The binder covered a mostly helical patch on a winged helix DNA-binding protein from Methanobrevibacter, where exposed isoleucine, phenylalanine and leucine side chains lay among charged ones. All structures and binding effects described here came from computation, and experiments might show something different.

Target sequence: MKDSEKIIIEFIKLSKNREKIFKALDGETLKPTDISKKTNIHSNNVSRILSQLREKGLVRLLNPETKRGRLYELTDYGKEILNLMKSQD

Starting minibinder, 88 residues: NNEVNEEKLSPFEREAVAEFRRLIREYMNSSEAEIRRRLSEYKRELKRRAKENGADWDDVKDLFFNVALAQGEPAGGFLLIYLRVFRQ

This is the structural model for those sequences.
């Protein structure tokens, strides 16, 4: 496993909420409210964490022009990182 | 230029970043074991201070992650040590 991959996995795990939100997107395309319900994390924290994950290229916003009903999913990079995390179990 | 905007930091955060940057500079002249020990001691003190200042610990950890990342390749070894110590 490359050092860059180790670093980004540790970034995800540095926050328990970030790890939960990242894993909640496994095979899913979700709105922030859906993620909030699924993880029991407040919506303002969900939005902040989604922004952090998007900044790292792990998550993409499918409809950036919309202020409501924004849809998020893992990028190809995000899927690769998630698979690496699963193999560490 | 680093991606951390110091003008938006609280007084506590600004002081903590200055302390953390000194540790990054000292890494180049220290053994890994010594830096790990110093980071462990610093983590305990900083966590206590963060609570006293009303700072969210996850936010402090992310701030430090971004500071270390902004240093680039020379600090890559330090970043991995930091993550190992502060993840705990």
């Amino acid at each position: 496993m490359k050092d860059s991959e180790k670093i980004i996995i540790e970034f995800i795990k540095l926050s328990k909420n970030r790890e939960k939100i990242f894993k909640a997107l496994d095979g899913e395309t979700l709105k922030p409210t859906d993620i909030s319900k699924k993880t029991n994390i407040h919506s303002n924290n969900v939005s902040r964490i989604l922004s952090q994950l998007r900044e790292k290229g792990l998550v993409r916003l499918l409809n950036p022009e919309t202020k409501r009903g924004r849809l998020y999913e893992l990028t190809d990079y995000g899927k690769e990182i998630l698979n690496l995390m699963k193999s560490q179990d | 230029n680093n991606e951390v905007n110091e003008e938006k930091l609280s007084p506590f955060e600004r002081e903590a970043v200055a302390e953390f940057r000194r540790l990054i500079r000292e890494y180049m002249n220290s053994s890994e074991a010594e830096i790990r020990r110093r980071l462990s001691e610093y983590k305990r003190e900083l966590k206590r201070r963060a609570k006293e200042n009303g700072a969210d610990w996850d936010d402090v950890k992310d701030l430090f992650f971004n500071v270390a990342l902004a240093q680039g390749e020379p600090a890559g070894g330090f970043l991995l040590i930091y993550l190992r110590v502060f993840r705990q």

From the binder's third helix, Phe65 rested on target Ile7 and Phe11. Binder Asp58 and Lys61 hydrogen-bonded to target Ser15 and the Leu14 backbone, respectively, while Asp59 and Asp62 formed salt bridges with target Arg48 and Arg18. The fourth helix lay against target Ile7, Glu10 and Leu14. Each variant was made from the current lead, initially this design, and compared with it.

The first variant changed binder leucine 80 to phenylalanine, at a fourth-helix site touching target Ile7. It came out ahead in the prediction and became the current lead. The ring reached target Asp3 and Lys6 as well as Ile7, probably burying more of the helix surface.

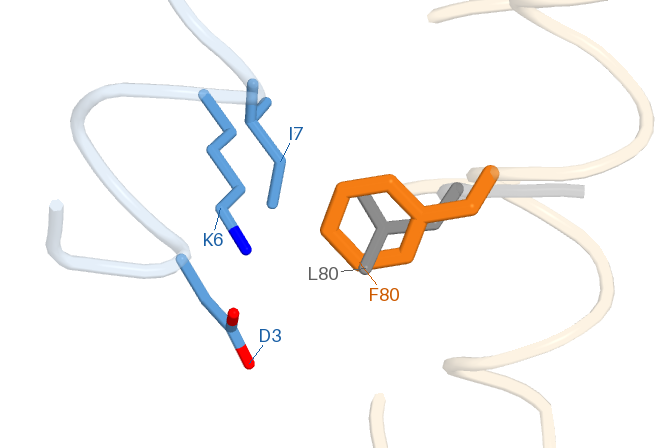
Leucine 80 (gray) to phenylalanine (orange), with target Asp3, Lys6 and Ile7 in blue. Each close-up shows one of several predicted models, with close polar atoms joined by dashes; the text goes by what most predictions agree on, which may be fewer bonds.

In the same helix, glycine 76, which had no stable contact with the target, was changed to arginine. Predicted binding was stronger, and the replacement was kept. Arg76 lay against target Ile7, so added packing may have helped, as may the removal of a flexible glycine from a helix.

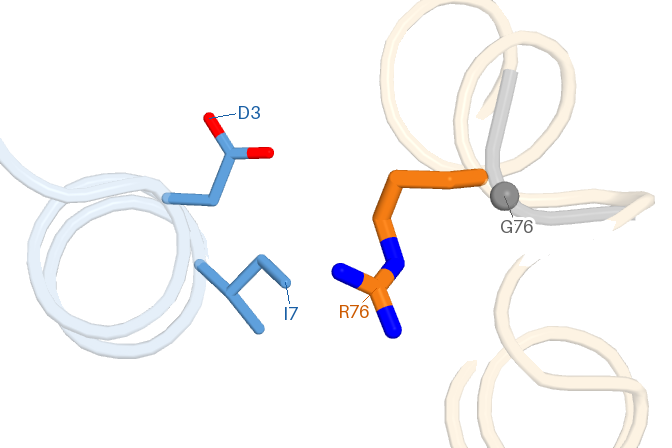
Glycine 76 to arginine, with target Asp3 and Ile7.

Glutamate 34 to valine altered a second-helix residue that did not engage the target. The prediction hardly moved, and the current lead stood. Valine made no lasting contact either, which likely explained the indifference.

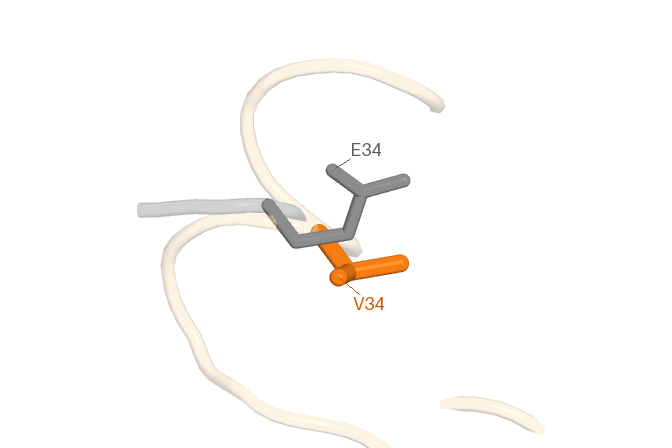
Glutamate 34 to valine, with no target residue near enough to show.

Arginine 76 to methionine exchanged a side chain that leaned on target Ile7. The result was a predicted loss, so arginine stayed. Methionine also lay against Ile7, and the contacts did not account for the difference.

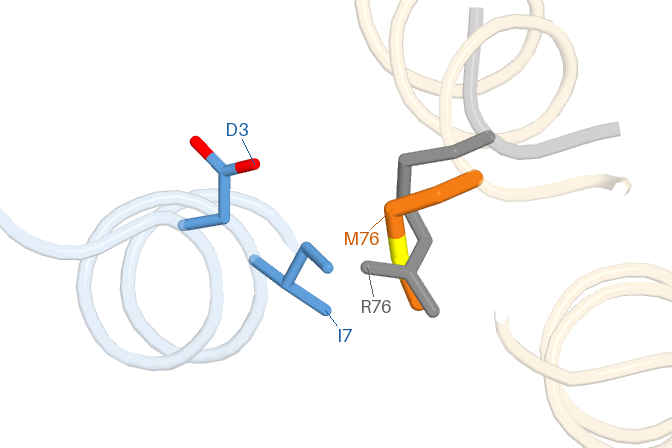
Arginine 76 to methionine, beside target Asp3 and Ile7.

Phenylalanine 80 to tyrosine added a hydroxyl to the ring covering target Asp3, Lys6 and Ile7. This variant was a poorer predicted binder and was dropped. Tyrosine hydrogen-bonded to Asp3 but gave up the ring's packing, apparently an unfavorable trade.

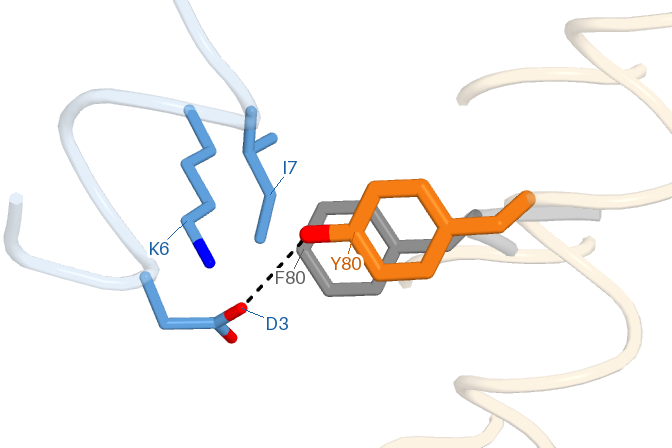
Phenylalanine 80 to tyrosine, with target Asp3, Lys6 and Ile7.

Phenylalanine 80 to leucine swapped that same ring for the starting residue, now with Arg76 present. Predicted binding was much weaker, and phenylalanine was retained. Leucine reached only target Ile7, supporting the idea that the ring's wider coverage mattered.

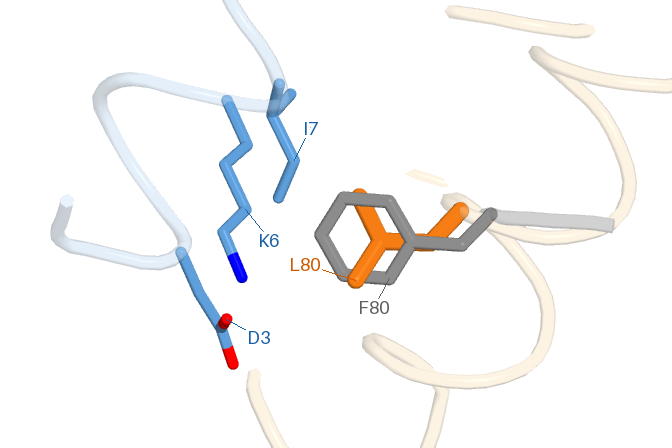
Phenylalanine 80 to leucine, with target Asp3, Lys6 and Ile7.

Near the end of the fourth helix, arginine 87 was changed to lysine. The arginine had lain against target Glu10 and the like-charged Lys13, forming a salt bridge with the former. The variant came out behind in the prediction and was set aside. Lysine preserved the bridge and the Lys13 contact but no longer packed against Glu10, suggesting that charge was only part of arginine's contribution.

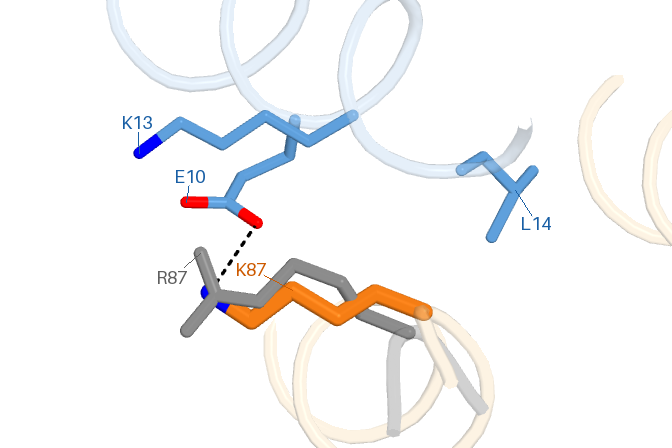
Arginine 87 to lysine, with target Glu10, Lys13 and Leu14.

Leucine 83 to alanine shortened a fourth-helix side chain that sat on target Glu10 and Leu14. It brought a large predicted gain, and this variant became the current lead. Alanine touched only Glu10, but binder Phe65 now extended to target Glu10 and Leu14, and binder Leu69 met Ile7. Meanwhile, binder Leu79 left Ile7 and Phe80 left Asp3. Removing bulk probably let the helices settle differently, bringing the third into fuller contact with the target.

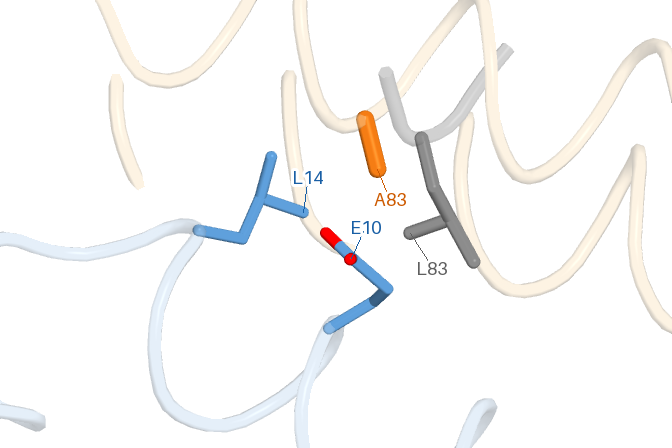
Leucine 83 to alanine, with target Glu10 and Leu14.

Alanine 83, resting on target Glu10, was then changed to histidine. This was predicted to impair binding severely, and alanine remained. Histidine hydrogen-bonded to the side chain and backbone of Glu10 and packed against it and Leu14. However, binder Arg87 lost its salt bridge to Glu10, Phe80 its packing with Ile7, and Asp58 its packing with Ser15. The new bonds seemingly could not repay that disruption.

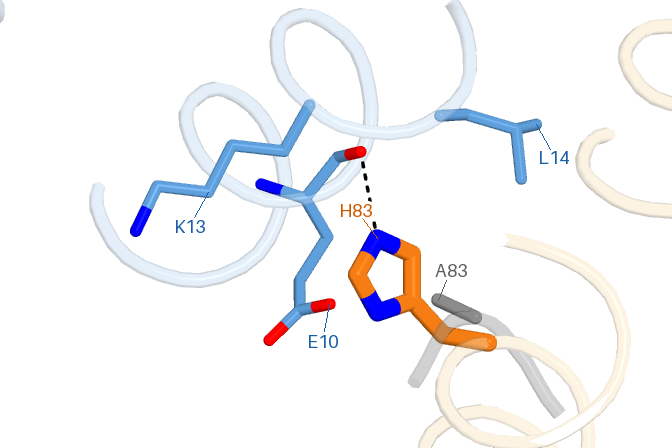
Alanine 83 to histidine, with target Glu10, Lys13 and Leu14.

Arginine 87 to methionine put a neutral chain in place of one that, in the current lead, paired with target Glu10 and lay along Lys13 and Leu14. The variant fell far behind in the prediction and was discarded. Methionine touched only Lys13, so the missing salt bridge and Leu14 contact were plausible causes.

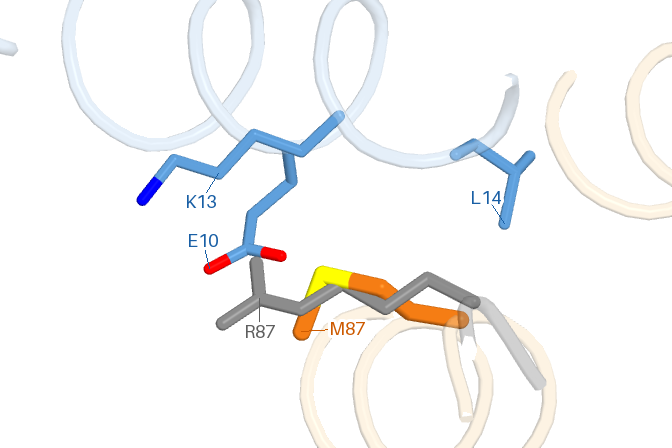
Arginine 87 to methionine, with target Glu10, Lys13 and Leu14.

Alanine 83 to tryptophan placed a double ring where a methyl group had met target Glu10. Predicted binding was weaker, and the replacement was not kept. Tryptophan hydrogen-bonded to the Glu10 backbone and covered Glu10, Lys13 and Leu14, but binder Phe80 came away from target Lys6, Ile7 and Glu10. Bulk here again appeared to displace neighboring contacts, although size alone could not explain why histidine cost more.

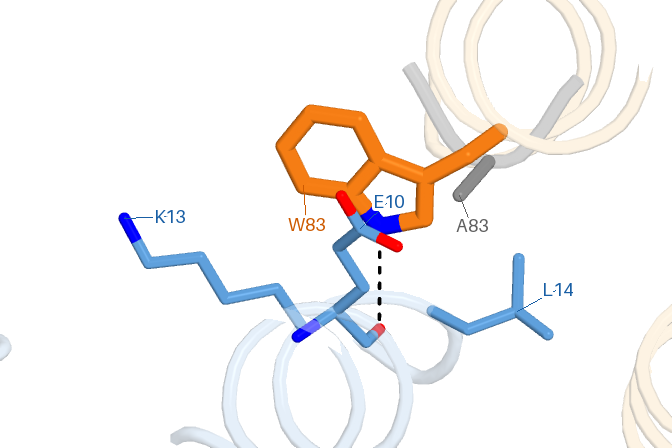
Alanine 83 to tryptophan, with target Glu10, Lys13 and Leu14.

Glutamate 73 to proline changed a binder loop residue whose negative charge sat near that of target Asp3. Predicted binding was essentially unchanged, as was the current lead. Proline had no persistent target contact, so any repulsion it relieved was probably minor.

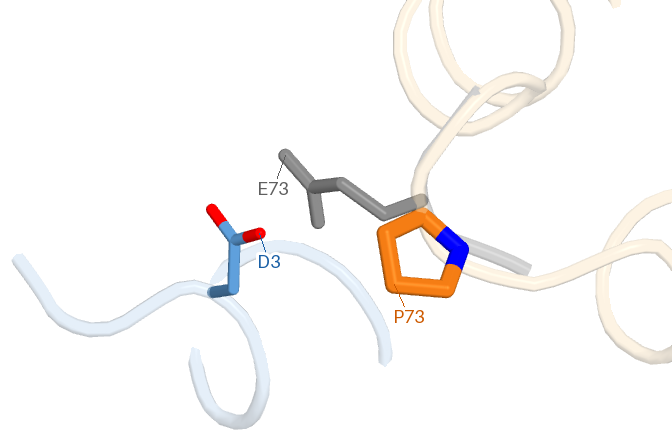
Glutamate 73 to proline, with target Asp3.

Arginine 87 to leucine introduced a branched hydrophobic residue where arginine had engaged target Glu10, Lys13 and Leu14. A large predicted loss followed, so arginine stayed. Leucine held only the Lys13 contact, and binder Tyr82 also parted from Leu14. Like methionine, it seemed poorly suited to these charged surroundings.

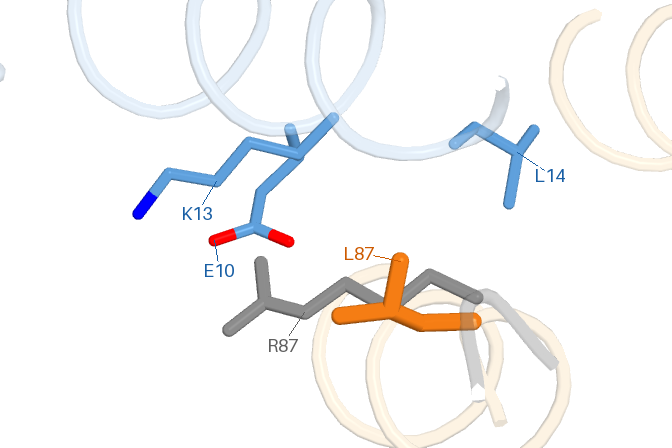
Arginine 87 to leucine, with target Glu10, Lys13 and Leu14.

Arginine 87 to asparagine exchanged the same partner of target Glu10 for a short, neutral amide. This was a poorer predicted binder and was not carried forward. Asparagine only grazed Lys13 and Leu14, the salt bridge disappeared, and binder Tyr82 again left Leu14. Its polarity may have made it less costly than methionine or leucine.

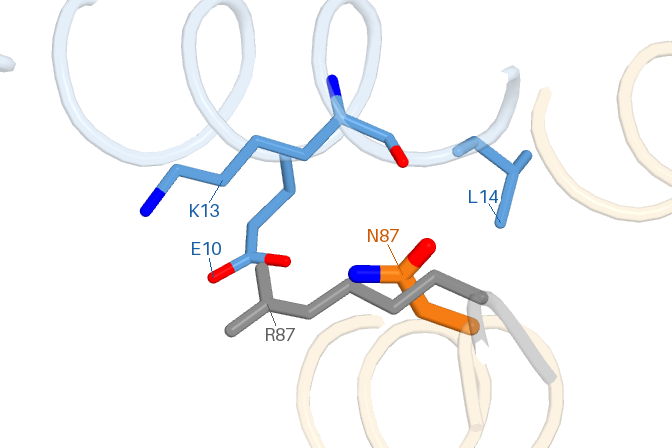
Arginine 87 to asparagine, with target Glu10, Lys13 and Leu14.

Next door, phenylalanine 86, which just brushed target Leu14, was changed to asparagine. The replacement was predicted to impair binding and was dropped. Asparagine brushed Leu14 too, but binder Arg87 no longer packed there, hinting that the ring had helped position its neighbor.

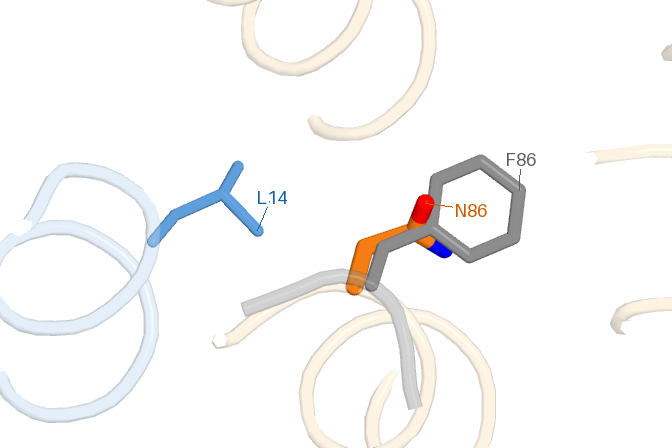
Phenylalanine 86 to asparagine, with target Leu14.

Arginine 76 to isoleucine revisited the binder side chain lying on target Ile7. The variant came out about level in the prediction, leaving the current lead in place. Isoleucine made only glancing contact with target Asp3 and Ile7, and binder Glu73 was no longer close to Asp3. A positive charge thus seemed dispensable, though why isoleucine was tolerated and methionine was not remained unclear.

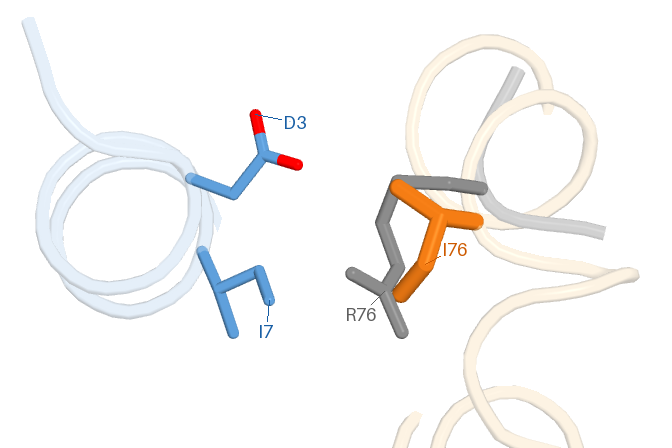
Arginine 76 to isoleucine, with target Asp3 and Ile7.

Aspartate 59 to glutamate lengthened the third-helix residue that paired with target Arg48. There was no appreciable predicted gain or loss, and aspartate was retained. Glutamate made no consistent target contact, suggesting that this salt bridge contributed little.

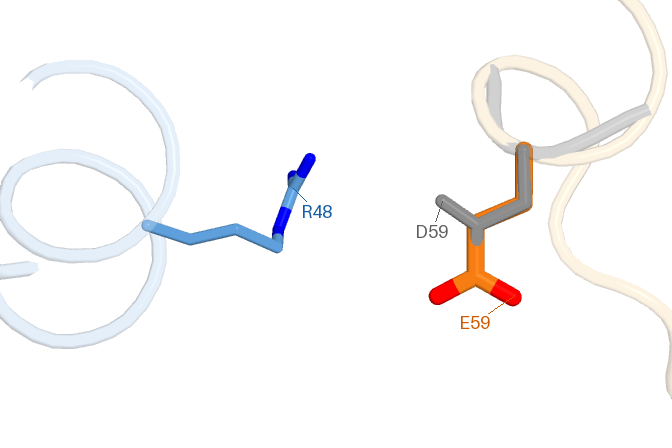
Aspartate 59 to glutamate, with target Arg48.

The best design combined leucine 80 to phenylalanine, glycine 76 to arginine and leucine 83 to alanine. It was a far better predicted binder than the start, with a confidently modelled interface.

Final sequence: NNEVNEEKLSPFEREAVAEFRRLIREYMNSSEAEIRRRLSEYKRELKRRAKENGADWDDVKDLFFNVALAQGEPARGFLFIYARVFRQ

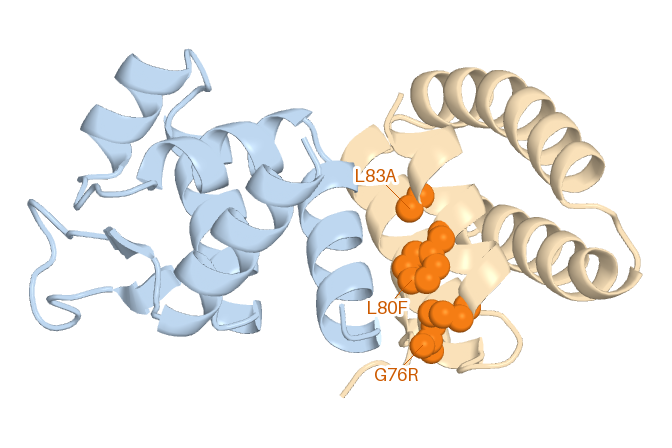
The final complex, with the target pale blue, the binder pale orange and side chains that differ from the start as orange spheres.

Overall, the predictions favored a binder fitted closely to the target helix from Lys6 to Leu14. That meant phenylalanine at binder position 80, a small residue at 83, and arginine at 87 to combine packing with a salt bridge to target Glu10. Phenylalanine was preferred to asparagine at 86, while arginine and isoleucine served about equally at 76. On the third helix, Phe65 and Leu69 supplied hydrophobic contact and Asp58, Lys61 and Asp62 supplied polar bonds, although none of these was varied. The predictions disfavored bulk at 83, leucine or tyrosine at 80, glycine or methionine at 76, and every substitute tried at 87, especially the hydrophobic ones. They also went against new hydrogen bonds that came at the expense of existing packing.